# Mutating a nanobody against a Bacteroidaceae GNAT family N-acetyltransferase

The target, a GNAT family N-acetyltransferase: MTEEALRTIDTLIIAFAANKPIGFMCIQDQKIEALFLAPGHIGKGIGKRLIRLAINRYKAFYIDVNEQNAQATDIYRHLGFEVFRRNETDSQGNPFPILHMQLKLHKGGR

The starting binder, a nanobody (VHH) of 117 residues: QVQLVESGGGLVQPGGSLRLSCAASRSLSRINEVGWYRQAPGKERESVASHIRYLPNNYADSVKGRFTISRDNAKNTVYLQMNSLKPEDTAVYYCTTRRNINYPKSWGQGTQVTVSS

Co-folded model of the target and the binder:
Amino acid sequence: MTEEALRTIDTLIIAFAANKPIGFMCIQDQKIEALFLAPGHIGKGIGKRLIRLAINRYKAFYIDVNEQNAQATDIYRHLGFEVFRRNETDSQGNPFPILHMQLKLHKGGR
Amino acid sequence: QVQLVESGGGLVQPGGSLRLSCAASRSLSRINEVGWYRQAPGKERESVASHIRYLPNNYADSVKGRFTISRDNAKNTVYLQMNSLKPEDTAVYYCTTRRNINYPKSWGQGTQVTVSS
């Protein structure tokens, strides 16, 4: 890792079970940019716990989700996120509408 | 999304080896998940191998120890090394990438692998 990476620092959180990495989360500019779990660990509440950690410890108040992923959107709404902007295409111009979500109780504005 | 093109498929005898390549149209540097699926005639598409950044590789039990997924970010390419091939490995193999779990996977058009004597 070079010192240049520190200027654009992502917060990287790796979740472990039995000394094995089972998931990771990346946070940049108060936004959860990535969240992945190993296949055998999906559906066990680990993702929700990671998102709560991101909110409470790292002030990650933003997340993007593809509009067609209603299940993820429902999870984020349950965790207190709400849609504040919708783009018809993703950041690369593909026709996948993106919901931009922010934590409802966040007071700093954006 | 990334456009993906697979190559390296073909006809091979049982016990042989093939290396599949998957060329990406854009940099893989922001892609956190890459994978290979396969679909044999009359069967559902199944996961063969996956690599999620920072996590151990995952393999279907039927290929563990015989197949190895890898990626070369400098060449924007994902690989599947397939050794000790069996007739049961005959299928169309698809490369996948995913930037973020909240986004859909990108899929290639597939490459045929046929294992027959």

All structures and binding effects described here are computed, not measured. Residues are numbered sequentially along each chain, not by an antibody scheme.

The site consists mostly of target strands. The binder's second recognition loop, CDR2, lies against a largely hydrophobic patch that includes target Leu12, Pro21, Phe24 and Phe36, and CDR1 touches the same two phenylalanines. CDR3 runs past target Glu33 and Leu35 to the strand bearing Asp64, Val65 and Asn66, and reaches Tyr76 on a helix. Each mutant is made from, and compared with, the best design so far, called the incumbent.

## R98Y

Is R98Y favourable or unfavourable for binding? It is predicted to be unfavourable, so the starting design remains the incumbent.

In CDR3, binder Arg98 only grazes target Phe36, whereas tyrosine rests against it. However, binder Asn102, Tyr103 and Pro104 lose their packing with target Tyr76, Ile98 and Asn66, respectively. The local gain seems to cost more further along the loop.

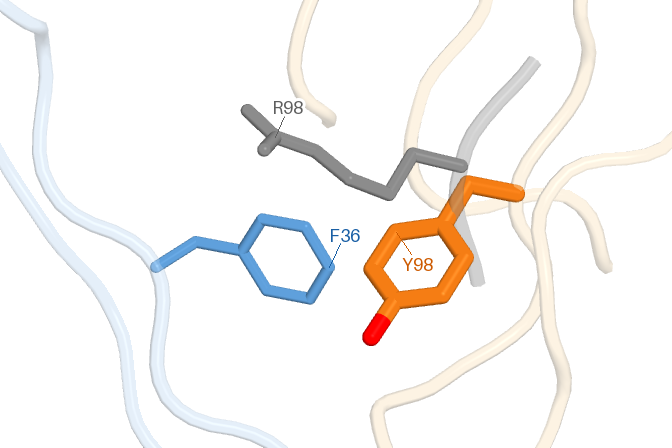
R98Y beside target Phe36, with the old side chain gray, the new one orange and the target blue. In every panel, a dashed line is a polar contact in that particular model; the description keeps to bonds found in a majority of the models.

## Y54F+L55F+I101M

How does Y54F+L55F+I101M affect recognition of the target? Predicted recognition improves, and all three mutations are carried forward.

In CDR2, Phe54 keeps target Leu12 and Phe24 and adds Ile14 and Pro21, while Phe55 extends the leucine's contacts to target Phe24 and Leu37. In CDR3, Ile101 touches only target Leu35; Met101 pairs with that residue's backbone and also reaches Phe36, Leu37 and Ile42. Binder Arg30 gains a hydrogen bond to target Gln28, although bonds to the backbone of target Glu33 and Asp64 are lost. Fuller hydrophobic coverage probably explains the gain, but no single mutation can take the credit.

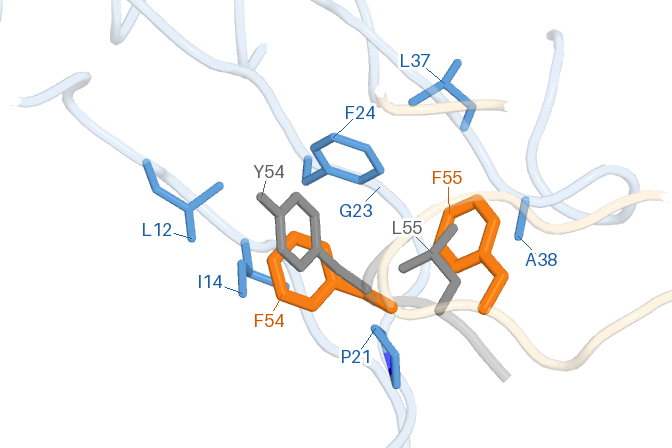
Y54F and L55F among target Leu12, Ile14, Pro21, Phe24 and Leu37.

## N100R+S106M

Does N100R+S106M improve, impair or maintain binding? It is expected to impair binding severely, and the incumbent stays.

In the incumbent's CDR3, Asn100 sits against target Ala34 and Ser106 against target Gln92. The mutant cannot be placed reliably on the target, so its contacts are unknown. Arginine may be too long for the space beside the strand, though the methionine could also contribute.

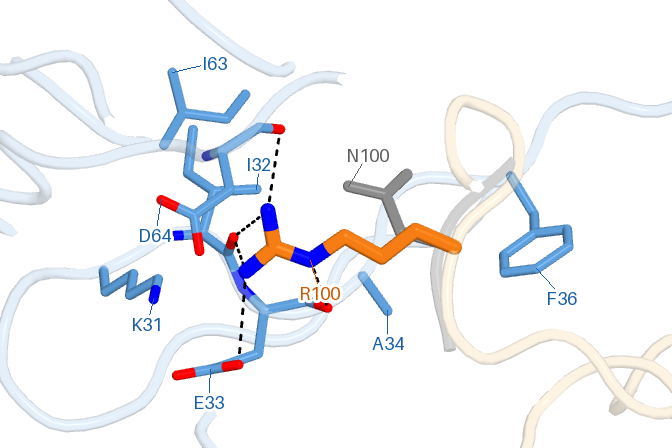
N100R near target Lys31, Glu33, Ala34 and Asp64.

## F55Y+R98I+Y103S

Is F55Y+R98I+Y103S favourable or unfavourable? The prediction is strongly unfavourable, and the mutant is set aside.

Beforehand, binder Phe55 covers target Pro21 through Phe24, binder Arg98 brushes target Phe36, and binder Tyr103 meets target Asp64 and Ile98. Afterwards, no dependable arrangement emerges. A hydroxyl in the hydrophobic patch or lost bulk at 103 could be costly, but the effects cannot be separated.

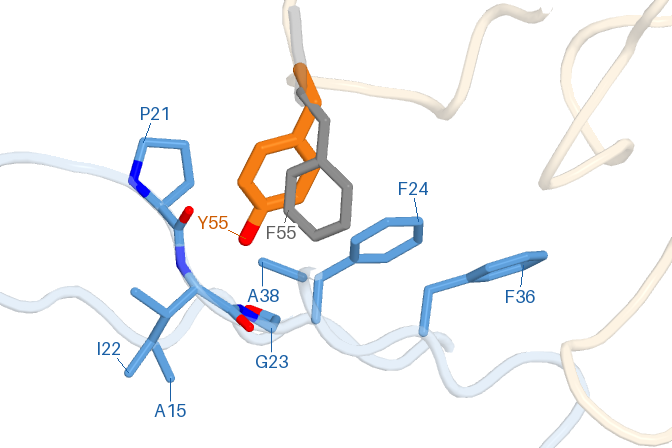
F55Y laid onto the earlier design's pose, near target Pro21, Phe24, Phe36 and Ala38.

## R98Y with Phe54, Phe55 and Met101

What does R98Y do to recognition in this background? Modelled recognition suffers, and Arg98 stays.

The tyrosine again turns a glancing contact with target Phe36 into packing, but the binder shifts. Despite some new contacts, binder Met101 loses its backbone pairing with target Leu35, binder Arg30 its bond to target Gln28, and binder Glu33 its contact with target Phe36. In both backgrounds, this ring appears to unsettle the surrounding interface.

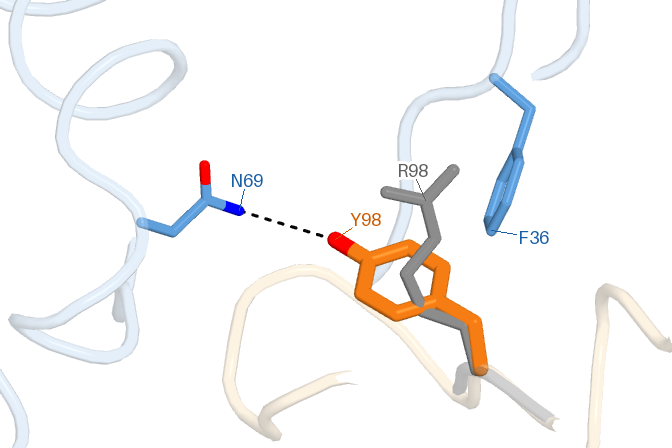
R98Y near target Phe36 and Asn69, with the old binder laid onto the new pose.

## E33I+F54W

Would E33I+F54W improve, impair or maintain binding? It is predicted to impair binding greatly, so neither mutation is kept.

The incumbent's Glu33, in CDR1, leans on target Phe36, and its Phe54 fits among target Leu12, Ile14, Pro21 and Phe24. The mutant has no trustworthy placement. Tryptophan may overfill the patch, or the branched isoleucine may disturb CDR1.

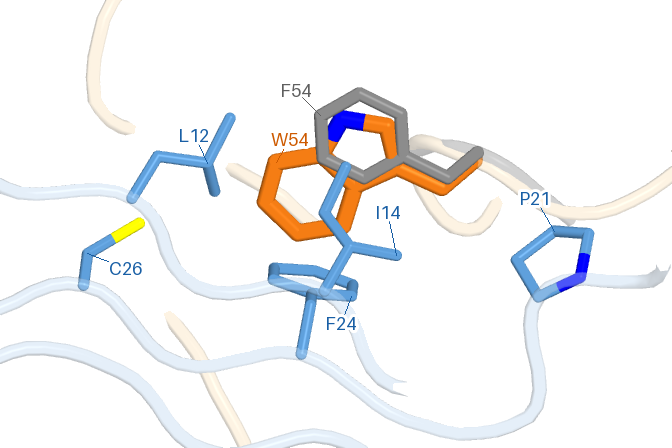
F54W laid onto the earlier design's pose, among target Leu12, Ile14, Pro21, Phe24 and Cys26.

## L28I

Is L28I favourable or unfavourable for binding? Neither; the prediction looks neutral, and the incumbent keeps Leu28.

Neither side chain at this CDR1 position makes lasting contact with the target, which probably explains why exchanging these similar residues matters so little.

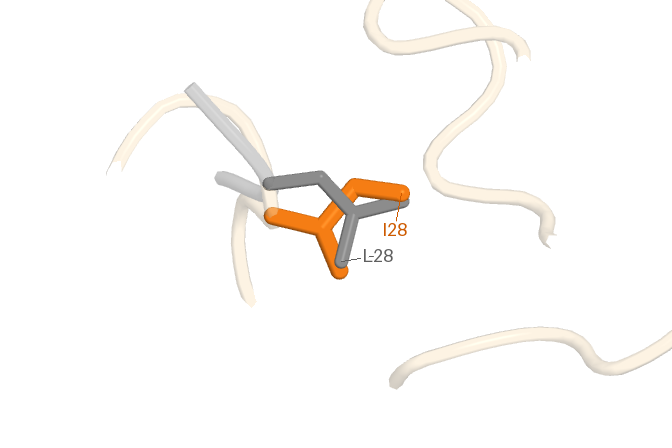
L28I, with no target residue close enough to be drawn.

## N57T+N100S

How does recognition respond to N57T+N100S? Computed recognition improves, and this mutant becomes the incumbent.

Binder Ser100 keeps the asparagine's contact with target Ala34 and adds a hydrogen bond to the backbone of target Leu35. Binder Asn102 gives up target Ala72 but packs against Val65 and Tyr76 and bonds to the Asp64 backbone. A short hydroxyl side chain plausibly seats CDR3 better. Position 57, in CDR2, has no steady contact before or after, but an indirect contribution cannot be excluded.

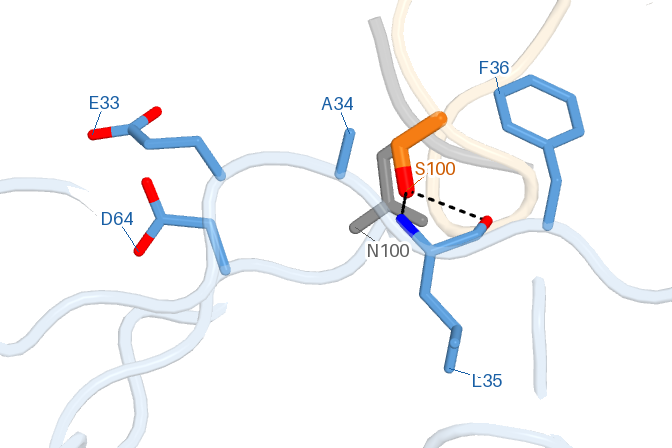
N100S beside target Glu33, Ala34, Leu35, Phe36 and Asp64.

## R53W+F54H

Does R53W+F54H improve, impair or maintain binding? A large impairment is predicted, and the incumbent holds.

In CDR2, Arg53 lies against target Phe24, which Trp53 scarcely reaches. His54 touches target Leu12, Ile14 and Phe24, just as Phe54 does. The more polar histidine may suit these greasy neighbours poorly, but the contacts alone do not explain so large a drop.

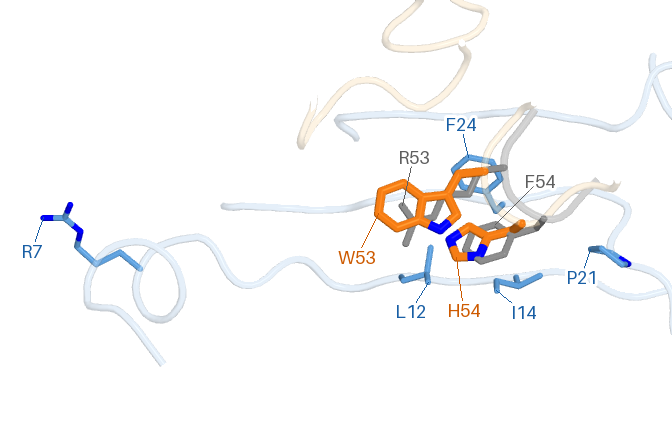
R53W and F54H near target Arg7, Leu12, Ile14, Pro21 and Phe24.

## R30N+F55K+Y103F

Is R30N+F55K+Y103F favourable or unfavourable? It is computed to be highly unfavourable and is discarded.

The incumbent's Arg30 bonds to target Gln28, its Phe55 spans target Pro21 through Phe24 and Phe36 through Ala38, and its Tyr103 touches target Ile98. The mutant yields no reliable complex to compare. Burying a charged lysine in the hydrophobic patch is a likely cause, though it is not tested alone.

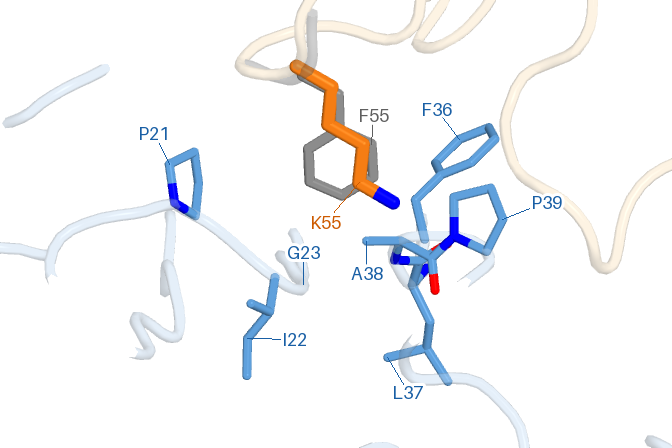
F55K laid onto the earlier design's pose, near target Pro21, Phe36, Leu37 and Ala38.

## M101I

What effect does M101I have on recognition? Predicted recognition suffers, so Met101 is retained.

Restoring isoleucine preserves the backbone pairing with target Leu35 and the packing against Leu35 and Phe36. It loses contact with target Leu37 and a backbone hydrogen bond to target Asn69. New hydrogen bonds from binder Val2 and Tyr103 apparently do not compensate. This isolated change suggests that methionine's longer, unbranched chain is useful here.

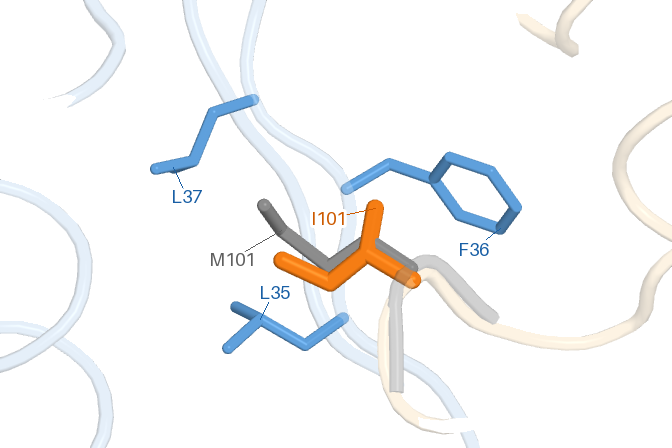
M101I against target Leu35, Phe36 and Leu37.

## R99W+N102Y

Would R99W+N102Y improve, impair or maintain binding? It is expected to maintain binding, which leaves the incumbent in place.

At CDR3 position 99, arginine and tryptophan both only skim target Glu33, Ala34 and Phe36. Binder Tyr102 keeps the backbone pairing with target Asn66 and the packing against Tyr76. It trades the asparagine's hydrogen bonds to target Asp64 and Tyr76, and its Val65 contact, for packing against Leu35 and Ala72. With gains elsewhere, including a salt bridge from binder Arg30 to target Asp10, the exchange seems to balance.

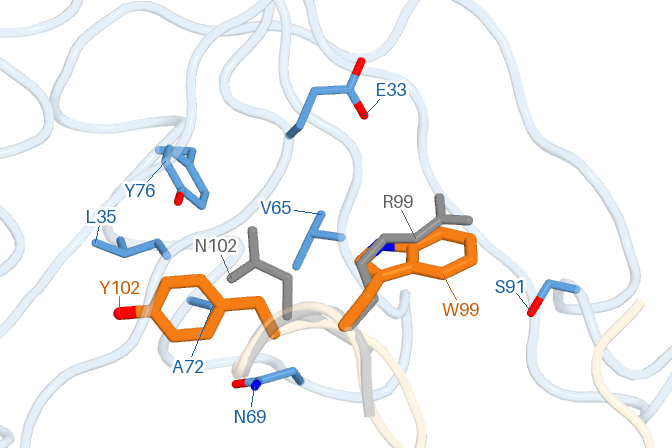
R99W and N102Y with target Glu33, Leu35, Val65, Ala72 and Tyr76.

## F55H+N102Y+Y103F

Is F55H+N102Y+Y103F favourable or unfavourable for binding? The modelled effect is very unfavourable, and nothing is carried forward.

The mutations alter the binder's broad hydrophobic contact at 55, its hydrogen-bonding side chain at 102 and its contact with target Ile98 at 103. No convincing bound position is found. Since N102Y is tolerated alongside R99W, suspicion falls on the polar histidine, on Y103F or on the combination.

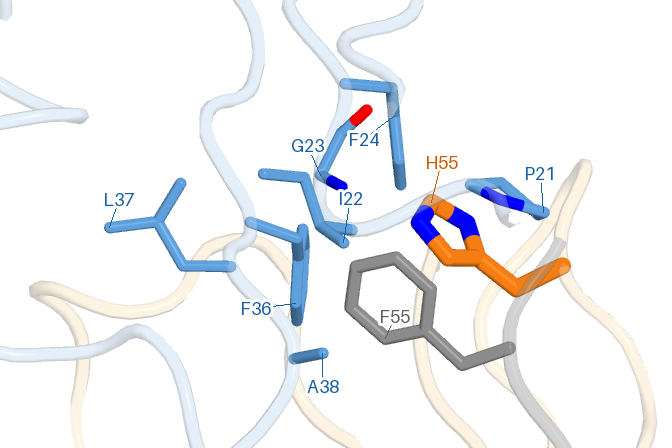
F55H among target Pro21, Phe24, Phe36, Leu37 and Ala38.

## R30Y+M101I

How does R30Y+M101I change recognition? Recognition is predicted to suffer, and the incumbent is unchanged.

In CDR1, Tyr30 loses the arginine's hydrogen bond to target Gln28 and finds no stable substitute. Binder Ile101 holds target Leu35 but lets go of Phe36, Leu37 and Asn69. M101I is already unfavourable alone, so the cost of R30Y is uncertain.

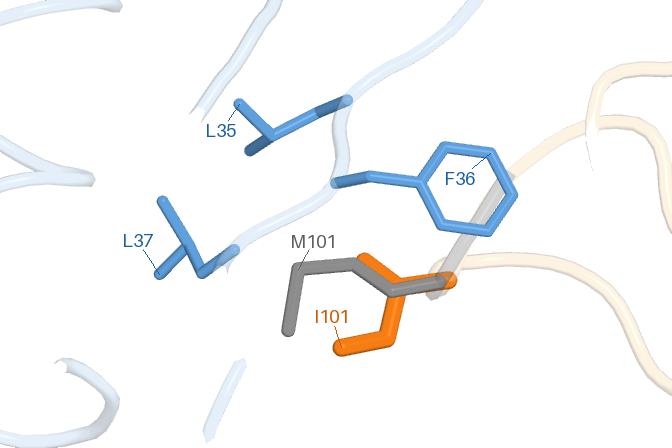
M101I beside target Leu35, Phe36 and Leu37.

## S100R

Does S100R improve, impair or maintain binding? It is computed to impair binding sharply, and Ser100 stays.

The arginine forms salt bridges with target Glu33 and Asp64 but approaches the like-charged target Lys31 and abandons the serine's contacts with Ala34 and Leu35. The binder shifts: its Met101 loses both packing and backbone pairing with target Leu35, and its Asn102 loses the bond to target Asp64. Salt bridges apparently cannot repay the displacement of the loop.

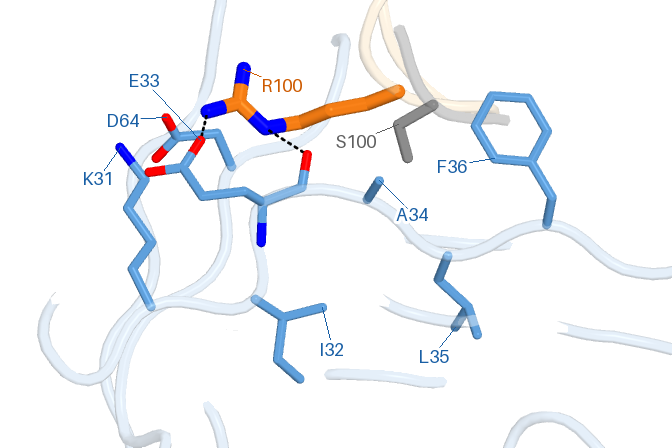
S100R among target Lys31, Glu33, Ala34, Leu35 and Asp64.

## R98P+M101E

Is R98P+M101E favourable or unfavourable? It is predicted to be deeply unfavourable, and both mutations are dropped.

Binder Arg98 hardly meets the target, whereas Met101 lies along target Leu35, Phe36 and Leu37. The mutant's placement is too uncertain to give contacts. Glutamate would bring charge to a hydrophobic surface and proline could distort CDR3, so either may be responsible.

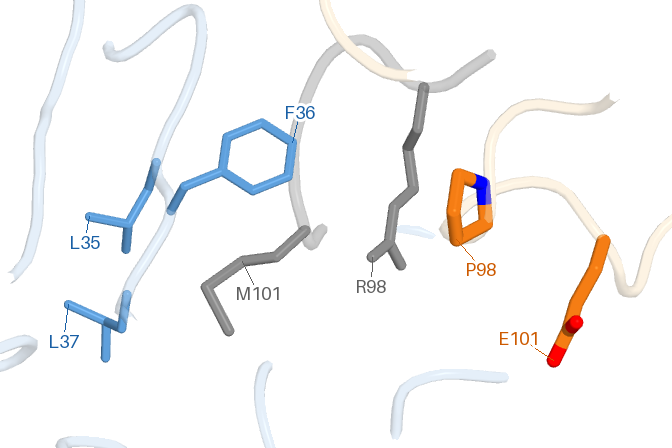
R98P and M101E laid onto the earlier design's pose, beside target Leu35, Phe36 and Leu37.

## F55L+S100A

What does F55L+S100A do to recognition? Modelled recognition suffers greatly, and the incumbent remains.

Binder Leu55 keeps target Pro21, Ile22 and Gly23 but loses Phe24 and Phe36 through Ala38. Binder Ala100 still touches target Ala34 but has no hydroxyl for the Leu35 backbone, and binder Asn102 parts from target Tyr76. Both smaller side chains remove contacts, so both may contribute.

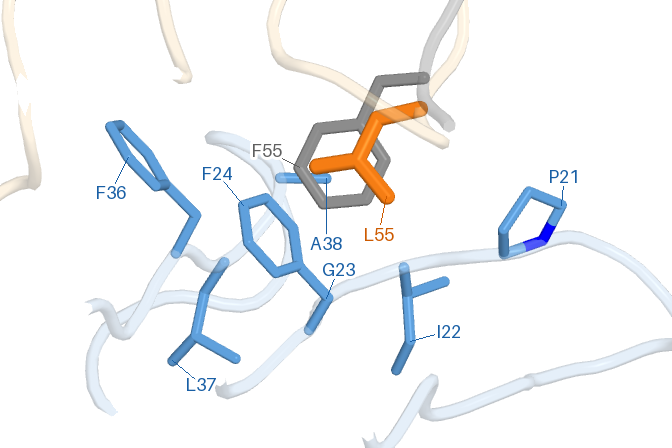
F55L with target Pro21 through Phe24 and Phe36 through Ala38.

## Y103L

Would Y103L improve, impair or maintain binding? It is predicted to improve binding greatly, and the mutant becomes the incumbent.

Binder Tyr103 rests only on target Ile98, while leucine also fits against Asp64 and Val65. Binder Pro104 gains target Ile98, binder Arg99 bonds to the backbone of target Glu33, and the backbone of binder Val2 bonds to target Gln92. Binder Asn102 does lose its bond to target Asp64. The compact leucine probably lets this end of CDR3 settle more snugly.

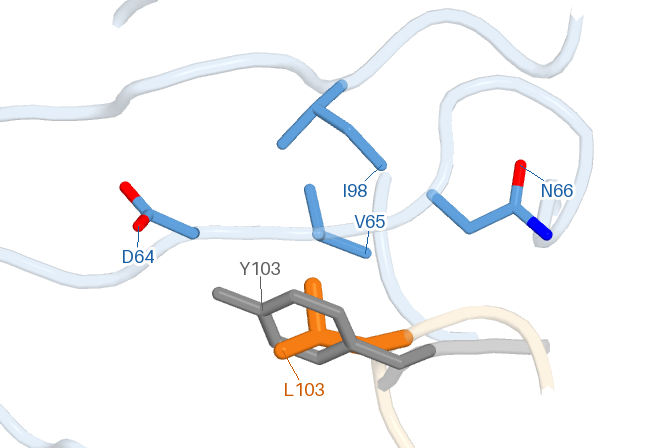
Y103L against target Asp64, Val65, Asn66 and Ile98.

## Y54F+L55F+N57T+N100S+I101M+Y103L

The best design overall carries these six mutations. It is predicted to bind far better than the starting design, and its interface is modelled with confidence.

Its sequence: QVQLVESGGGLVQPGGSLRLSCAASRSLSRINEVGWYRQAPGKERESVASHIRFFPTNYADSVKGRFTISRDNAKNTVYLQMNSLKPEDTAVYYCTTRRSMNLPKSWGQGTQVTVSS

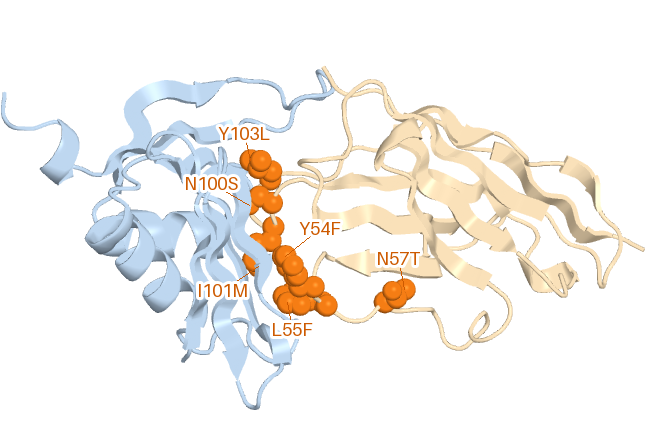
The whole final complex, with the target pale blue, the binder pale orange and the side chains that differ from the start as orange spheres.

## What this target wants from a binder

The predictions favour phenylalanines at binder positions 54 and 55, covering the hydrophobic surface formed by target Leu12, Ile14, Pro21, Phe24, Phe36 and Leu37. Binder Asn32, Ile52 and Arg53 support this patch, and Arg30 adds polar contacts with target Asp10 and Gln28. Every mutant that replaces either phenylalanine fares far worse, although each also carries other mutations.

In CDR3, the predictions favour a loop that pairs its backbone with target Leu35 and Asn66. That points to a small hydrogen-bonding serine at 100, a long, flexible methionine at 101 and, most clearly, a compact hydrophobic leucine at 103. Asn102 bonds to target Tyr76, though tyrosine appears tolerable there together with Trp99.

The changes to avoid are arginine at 100, tyrosine at 98 and isoleucine at 101, and probably charged or polar side chains at 54, 55 and 101. A new local contact is expected to help only if the rest of the interface stays seated.